# A helical minibinder on a nucleotidyl transferase domain

The surface covered by the binder was a largely nonpolar helix face, together with the loop leading into it and a neighbouring strand. It belongs to a polymerase nucleotidyl transferase domain-containing protein from the Rhizobium/Agrobacterium group.

Target sequence: MTTRLDRRQVIERLRDDAEAVRSCGATSLYVYGSVARDEAVTTSDIDLFIDYDPASRFNAFDLIGIKLMLEKHLETPVDITTRDGLHPQLKASIEASAVRVF

Starting minibinder, 77 residues: MREILEKMISFLETHDMDDEEDIKELERYLTEFAKAYAEEDGGDADEYLSLLLKLLKEARETGDWPYFIQVLRMFLN

In silico complex, binder last:
């Protein structure tokens, strides 16, 4: 018994957090996977990737911080990575189907 | 600290993490890594460890160890 998780609603909630995500060091935020395909259910993880300024001091602890903040707000597991952290064999297809939040 | 991180990733790739002794060993790696990172960075080892342990808790609850390893690999670049 699973309810669909509307892509537009997920993106709107992520946009509510955009300034907080930027303040942690992200310069962009994208959703991919089942949410981007509008196939997610309420038990689905939310798959995200970000860009960041490579000249900055952004590191994996900042990424973990963004993950935890978003999970607290969305009350749903979030798998977030960087663009260069996307699995090489899937990167092109993920980038082609991803939806930009900001 | 790169040496600690590489040993930890190798440990994760060669063990299934369904044994409490493996979890305790991983926690020792995370503690050593957090201390080494904080010493080099000038940051707070307890805060770094707290973040790593929250990530570990989620990996244990979801079974998503590939994601846990993926986040750790970010520290290598």
């Amino acid at each position: 018994m699973t309810t669909r998780l509307d892509r537009r609603q997920v993106i709107e909630r992520l946009r509510d957090d955009a300034e907080a995500v930027r303040s942690c060091g992200a310069t962009s935020l994208y959703v991919y996977g089942s949410v981007a395909r509008d196939e997610a259910v309420t038990t689905s993880d939310i798959d995200l990737f970000i860009d960041y300024d490579p000249a900055s001091r952004f590191n994996a602890f900042d990424l973990i911080g963004i993950k935890l903040m978003l999970e607290k707000h969305l009350e749903t597991p979030v798998d977030i990575t960087t663009r260069d952290g996307l699995h090489p064999q899937l990167k092109a297809s993920i980038e082609a189907s991803a939806v930009r939040v900001f | 600290m790169r040496e600690i991180l590489e040993k930890m990733i190798s440990f994760l790739e060669t063990h299934d993490m369904d044994d409490e002794e493996d979890i305790k060993e991983l926690e020792r790696y995370l503690t050593e890594f957090a201390k080494a990172y904080a010493e080099e960075d000038g940051g707070d080892a307890d805060e770094y460890l707290s973040l790593l342990l929250k990530l570990l808790k989620e990996a244990r609850e979801t079974g998503d160890w590939p994601y846990f390893i993926q986040v750790l690999r970010m520290f290598l670049n």

Every structure and outcome here came from computation, and none was measured in an assay.

At the start, binder helices 2, 3 and 4 converged on target F61. Helix 3 continued past target I64, K67 and L68, while helix 4 reached the target strand from D79 to T82. Substitutions always refer to the binder.

## The F61 knob and the strand

Step 1 combined Y37F, Y48N and A59M. Both tyrosines lay against target F61, Y37 also hydrogen-bonded to target N59, and A59 had no lasting contact. Compared with the starting design, the set was predicted to enhance affinity, and it became the best design so far. F37 and N48 kept hold of F61, the N59 bond disappeared, and M59 grazed target K67. That bond was apparently dispensable, though the contacts did not explain the gain.

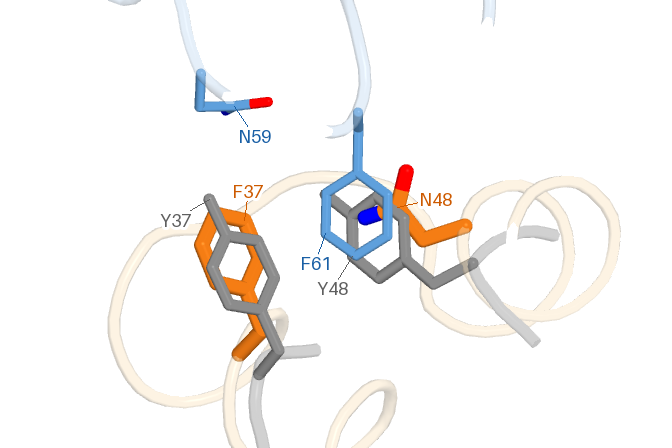
Y37F and Y48N beside target N59 and F61, with old side chains gray, new ones orange and target residues blue. In every panel, a dashed line is a polar contact in that particular model; the text follows the consensus of the predictions, so the two can differ.

Step 2 examined K54Y, Y67F and Q70G. K54 had rested on target L68. On helix 4, Y67 lay against target K67, D79 and I80 and hydrogen-bonded to the I80 backbone, while Q70 bonded to target T81 and the G85 backbone. Predicted binding was greatly diminished. Y54 added a hydrogen bond to target E71, but F67 retained only K67, and G70 lost touch with the target. Releasing the strand probably outweighed the new bond.

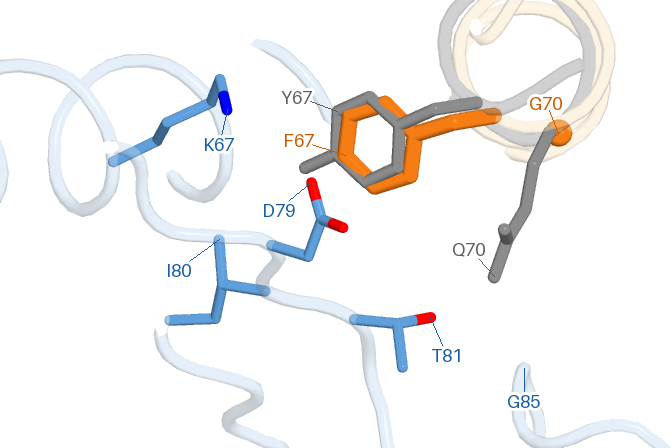
Y67F and Q70G with target K67, D79, I80, T81 and G85.

## The charged rim and the outer faces

Step 3 made F37Y, E58L and V71L. F37 had touched target F61, V71 sat on target I64, and E58 on helix 3 formed a salt bridge with target K67. The variant was expected to bind far worse. Y37 regained its bond to target N59, L71 shifted to target L63, and L58 only brushed the target helix. Leucine cannot pair with a lysine's charge, making the lost bridge a plausible cause.

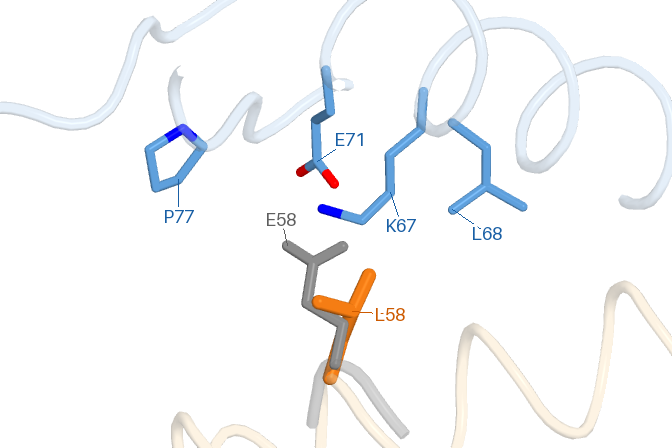
E58L near target K67, L68, E71 and P77.

Step 4 joined E58L, at that salt bridge, to D41A and D64E. D41 had grazed target R57, and loop residue D64 lay near the like charge of target D79. Against the best design so far, these were predicted to reduce affinity sharply. A41 made a backbone hydrogen bond to R57, E64 approached another acid, target D45, and helix 4 lost some contacts. The bridge was again absent, strengthening the suspicion without isolating E58L.

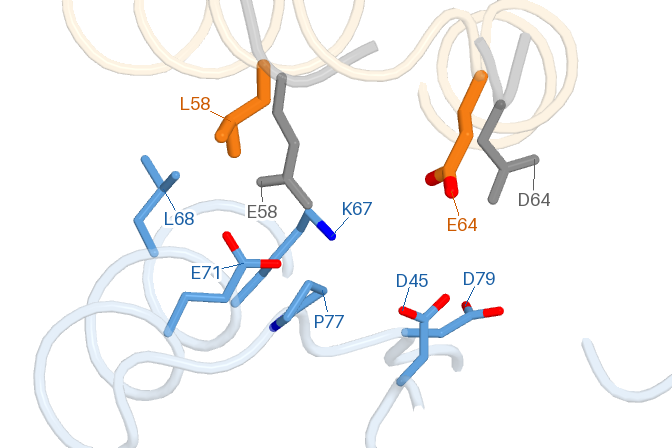
E58L and D64E with target D45, K67, L68, E71 and D79.

Step 5 examined S10R, A36I and D46E, on helices 1, 2 and 3, where none of the old residues steadily touched the target. Modelled binding was essentially unaffected, and the set was not kept. The replacements also stayed clear of the interface, presumably why they mattered little.

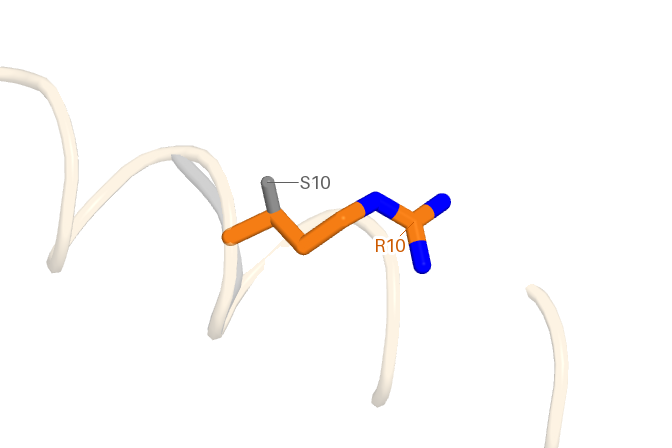
S10R, with no target residue close enough to be drawn.

## Helix 4 and the hydrophobic centre

Step 6 introduced F37P, L55M and M74Y. F37 had contacted target F61, L55 covered target I64 and K67, and M74 nestled among target F58, N59, A60, L63 and T82. The variant was computed to bind far worse. It could not be placed reliably on the target, so its contacts were unknown. Proline may have disrupted helix 2, though the other substitutions could have contributed.

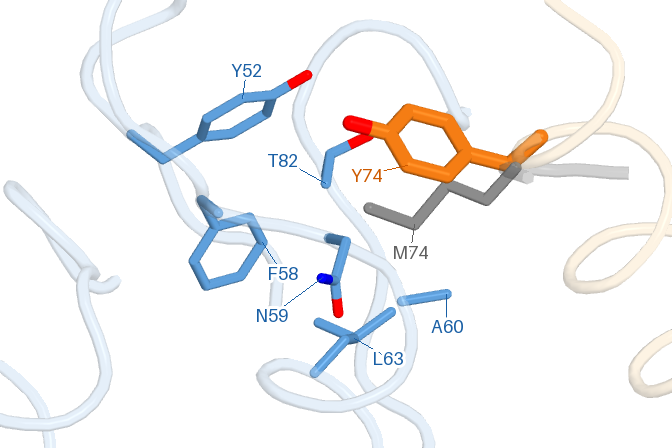
M74Y laid onto the earlier design's pose, with target Y52, F58, N59, A60, L63 and T82.

Step 7 made A34V, Q70F and V71I. A34 on helix 2 had no lasting contact, Q70 hydrogen-bonded to target T81 and G85, and V71 touched target I64. The trio was predicted to enhance affinity and was carried forward as the best design so far. V34 reached target F61, I71 stayed on I64, and F70 spread over target L63, T81 and G85. Added nonpolar packing probably repaid the lost hydrogen bonds and some lost contacts at binder Y67 and M74, although no single substitution could be credited.

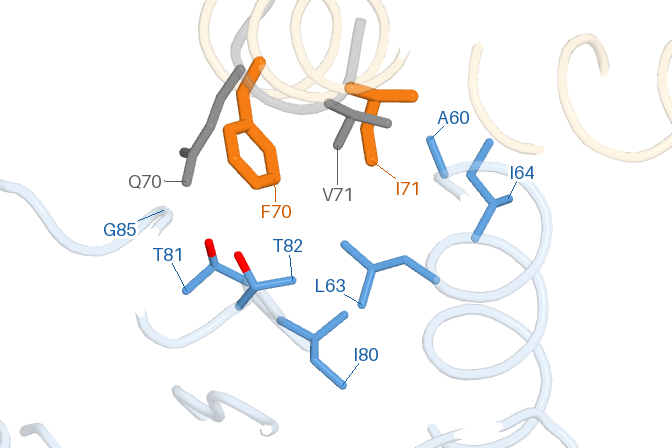
Q70F and V71I among target L63, I64, T81, G85 and their neighbours.

Step 8 examined F33Y, V34I and F75N. All the old side chains had touched target F61, and F75 on helix 4 also covered target A60. Computed binding was much diminished. Y33 and I34 stayed on F61, whereas N75 left it, keeping A60 and hydrogen-bonding to its backbone. A small amide was probably a poor exchange for a ring on this greasy patch.

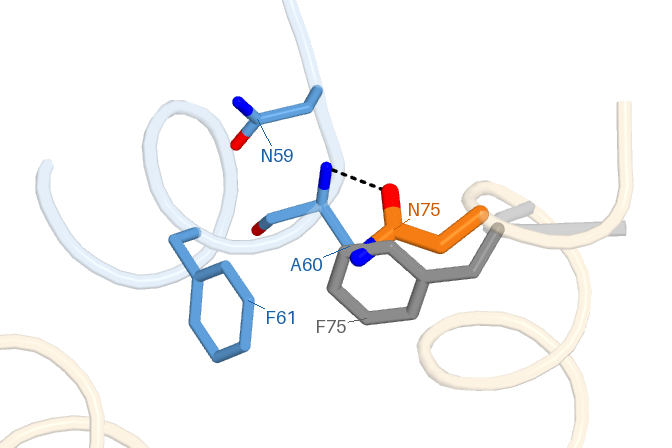
F75N beside target N59, A60 and F61.

## The edge near target R57

Step 9 combined D16P, L26M and D41E. Only D41, on helix 2, had engaged the target, through a backbone hydrogen bond to R57. The variant was expected to bind about equally and was set aside. P16 and M26 remained off the interface, E41 merely skimmed R57, and binder V34 slipped off target F61. The edge bond seemed to contribute little.

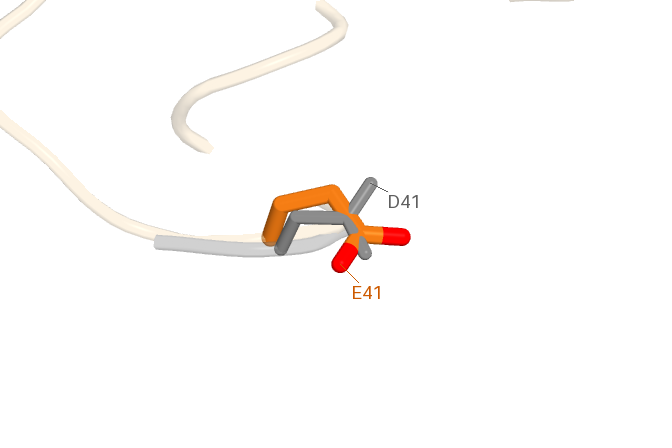
D41E, with no target residue within drawing range.

Step 10 made K35G, D41E and D64N. K35 had no steady partner, D41 bonded to target R57, and D64 sat near target D79. These were predicted to preserve affinity and were not retained. G35 made no lasting contact, while E41 and N64 lightly touched R57 and D79, respectively. Removing the like-charge pairing brought no net benefit, suggesting that any repulsion was mild or its relief was offset.

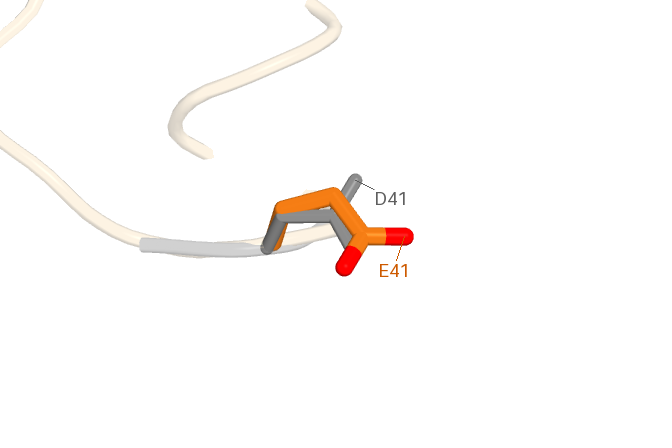
The D41E substitution, with no target residue near enough to show.

## The aromatic collar and the strand edge

Step 11 examined F37L, K54P and F75N. F37 and F75 had flanked target F61, with F75 also on target A60, and K54 leaned on target L68. Predicted binding was severely diminished. L37 and P54 kept their partners, but N75 scarcely reached A60. This again cast suspicion on F75N, although proline within helix 3 was another credible cause.

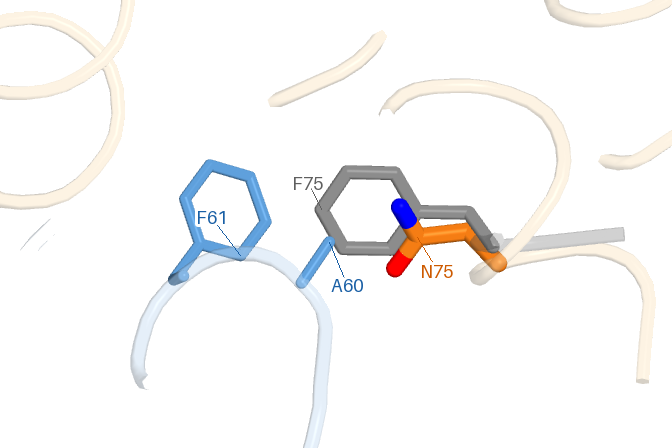
F75N with target A60 and F61.

Step 12 introduced V34A, F37K and F75Y, all at positions touching target F61. The variant was modelled as binding far worse. A34 lost contact, Y75 kept only target A60, and K37 lay against F61. Thinning the nonpolar collar around that ring while bringing in a charge probably left it poorly buried.

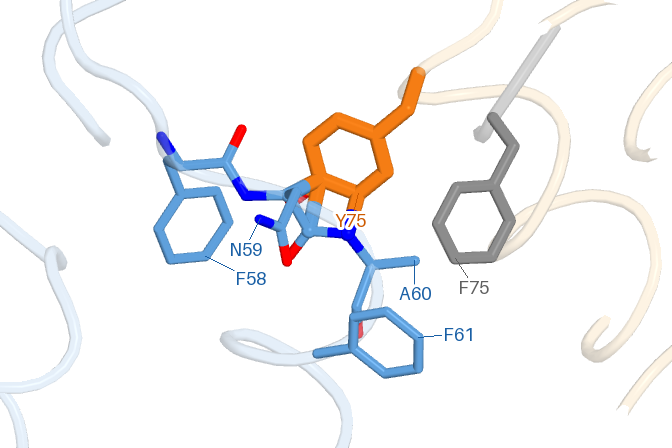
F75Y near target F58, N59, A60 and F61.

Step 13 made V34Y, N48Y and Y67M. V34 and N48 had touched target F61, while Y67 rested on target K67 and bonded to the backbone of target I80. The set was predicted to reduce affinity greatly. Y34 lost F61, Y48 retained it, and M67 lay on target D79 and I80 without the hydrogen bond. Y67F had also removed that bond, so the hydroxyl may matter, though neither change was tested alone.

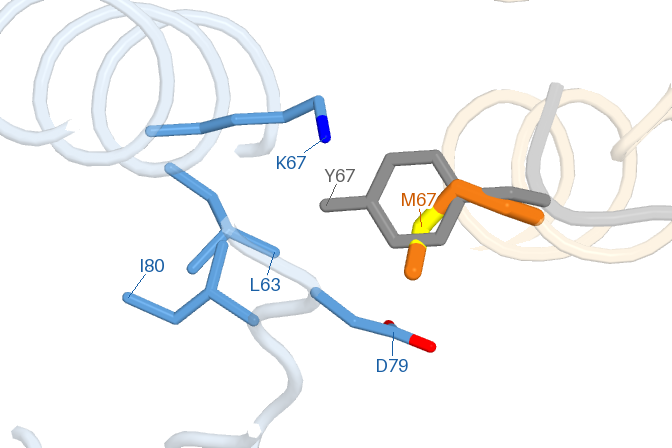
Y67M with target L63, K67, D79 and I80.

## The hollow near target T82

Step 14 examined N48D, L51I and F70Y. N48 had touched target F61, L51 spanned target F61 and I64, and F70 covered target L63, T81 and G85. Expected binding was essentially unaffected, so the step 7 design stood. All those contacts survived, and Y70 added hydrogen bonds to target T82, while binder F33 and V34 left F61. Gains and losses may have cancelled, or the new bonds simply replaced bonds to water.

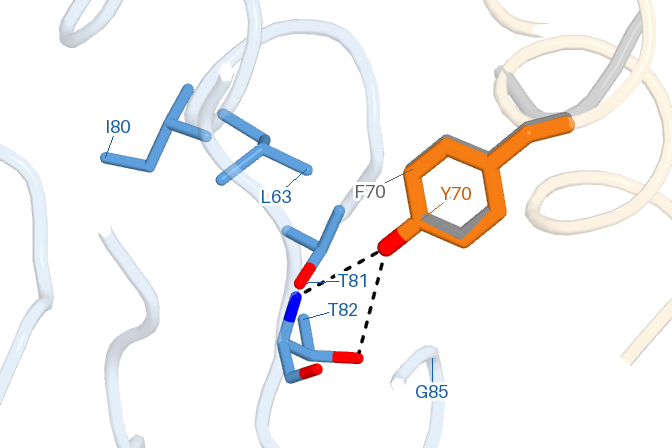
F70Y with target L63, I80, T81, T82 and G85.

Step 15 combined F11Y, E47K and M74F. Only M74 had steady contacts, by then with target A60 and L63. The variant was predicted to bind about equally and was not adopted. Y11 and K47 stayed off the interface. F74 kept A60 and traded L63 for target Y52, F58, N59 and T82, so the hollow apparently accepted a ring without rewarding it.

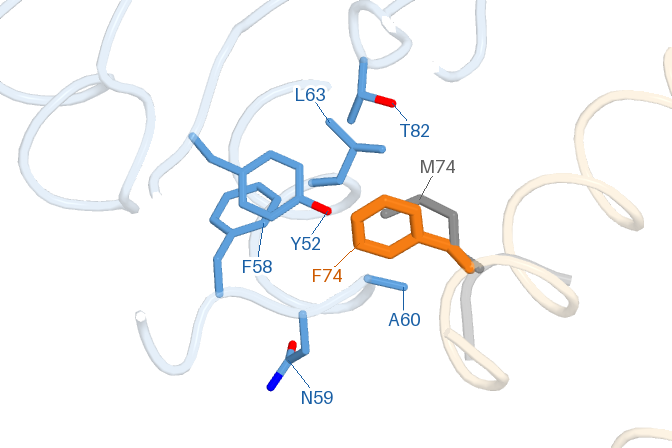
M74F among target Y52, F58, N59, A60, L63 and T82.

## Along the target helix

Step 16 made L51D, L55M and E58S on helix 3. L51 had covered target F61 and I64, L55 touched target I64 and K67, and E58 paired with that lysine. These were predicted to reduce affinity steeply. M55 kept its partners, D51 exchanged F61 for target L68, and S58 lost the salt bridge. A carboxylate against nonpolar side chains and the missing charge pair could each have been costly.

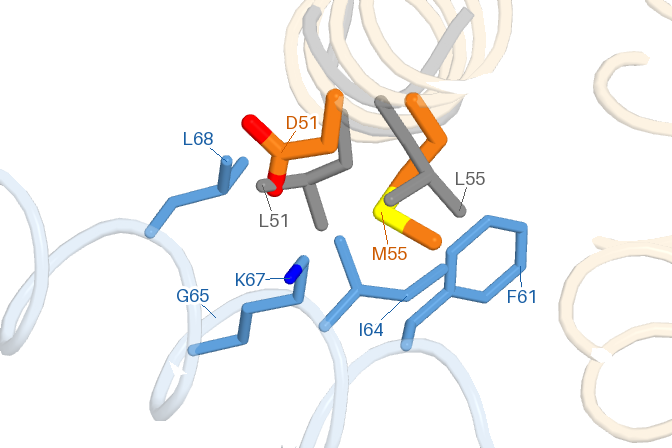
L51D and L55M facing target F61, I64, G65, K67 and L68.

Step 17 examined F11Y, F37W and A45E. Of the old residues, only F37 had steadily touched the target, at F61. Modelled binding was about unchanged, and the set was not kept. Y11 and E45 made no lasting contact, while W37 held F61 and reached target N59, suggesting room for a larger aromatic.

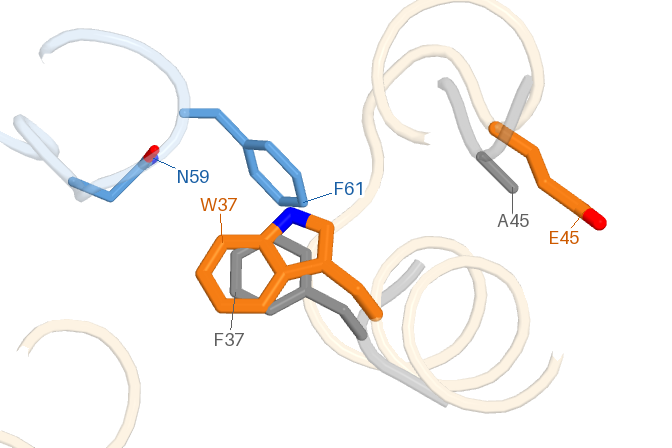
F37W and A45E with target N59 and F61.

## The whole interface

The best design overall came from step 7 and carried A34V, Y37F, Y48N, A59M, Q70F and V71I. It was predicted to bind better than the start, with a confidently modelled interface.

Final sequence: MREILEKMISFLETHDMDDEEDIKELERYLTEFVKAFAEEDGGDADENLSLLLKLLKEMRETGDWPYFIFILRMFLN

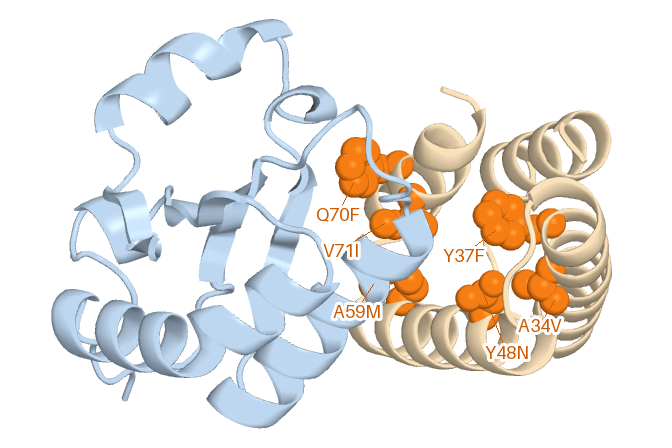
The final complex, with the target pale blue, the binder pale orange and side chains that differ from the start as orange spheres.

The predictions favored a mostly nonpolar collar around target F61: an aromatic at binder position 37, phenylalanine at 75 and aliphatic residues at 51 and 52, supported by F33 and V34. Position 48 tolerated a small polar side chain. Binder L55 and I71 covered target I64, and methionine or phenylalanine at 74 covered target A60. Toward the strand, the favored designs had an aromatic at 70 and kept Y67 bonded to the backbone of target I80. They also kept E58 paired with target K67.

Because substitutions came in groups, what to avoid remains an inference. The predictions argued against prolines in the contacting helices, charges at binder positions 37 or 51, polar replacements for F75, glycine at 70, and giving up the Y67 hydrogen bond or the E58 salt bridge.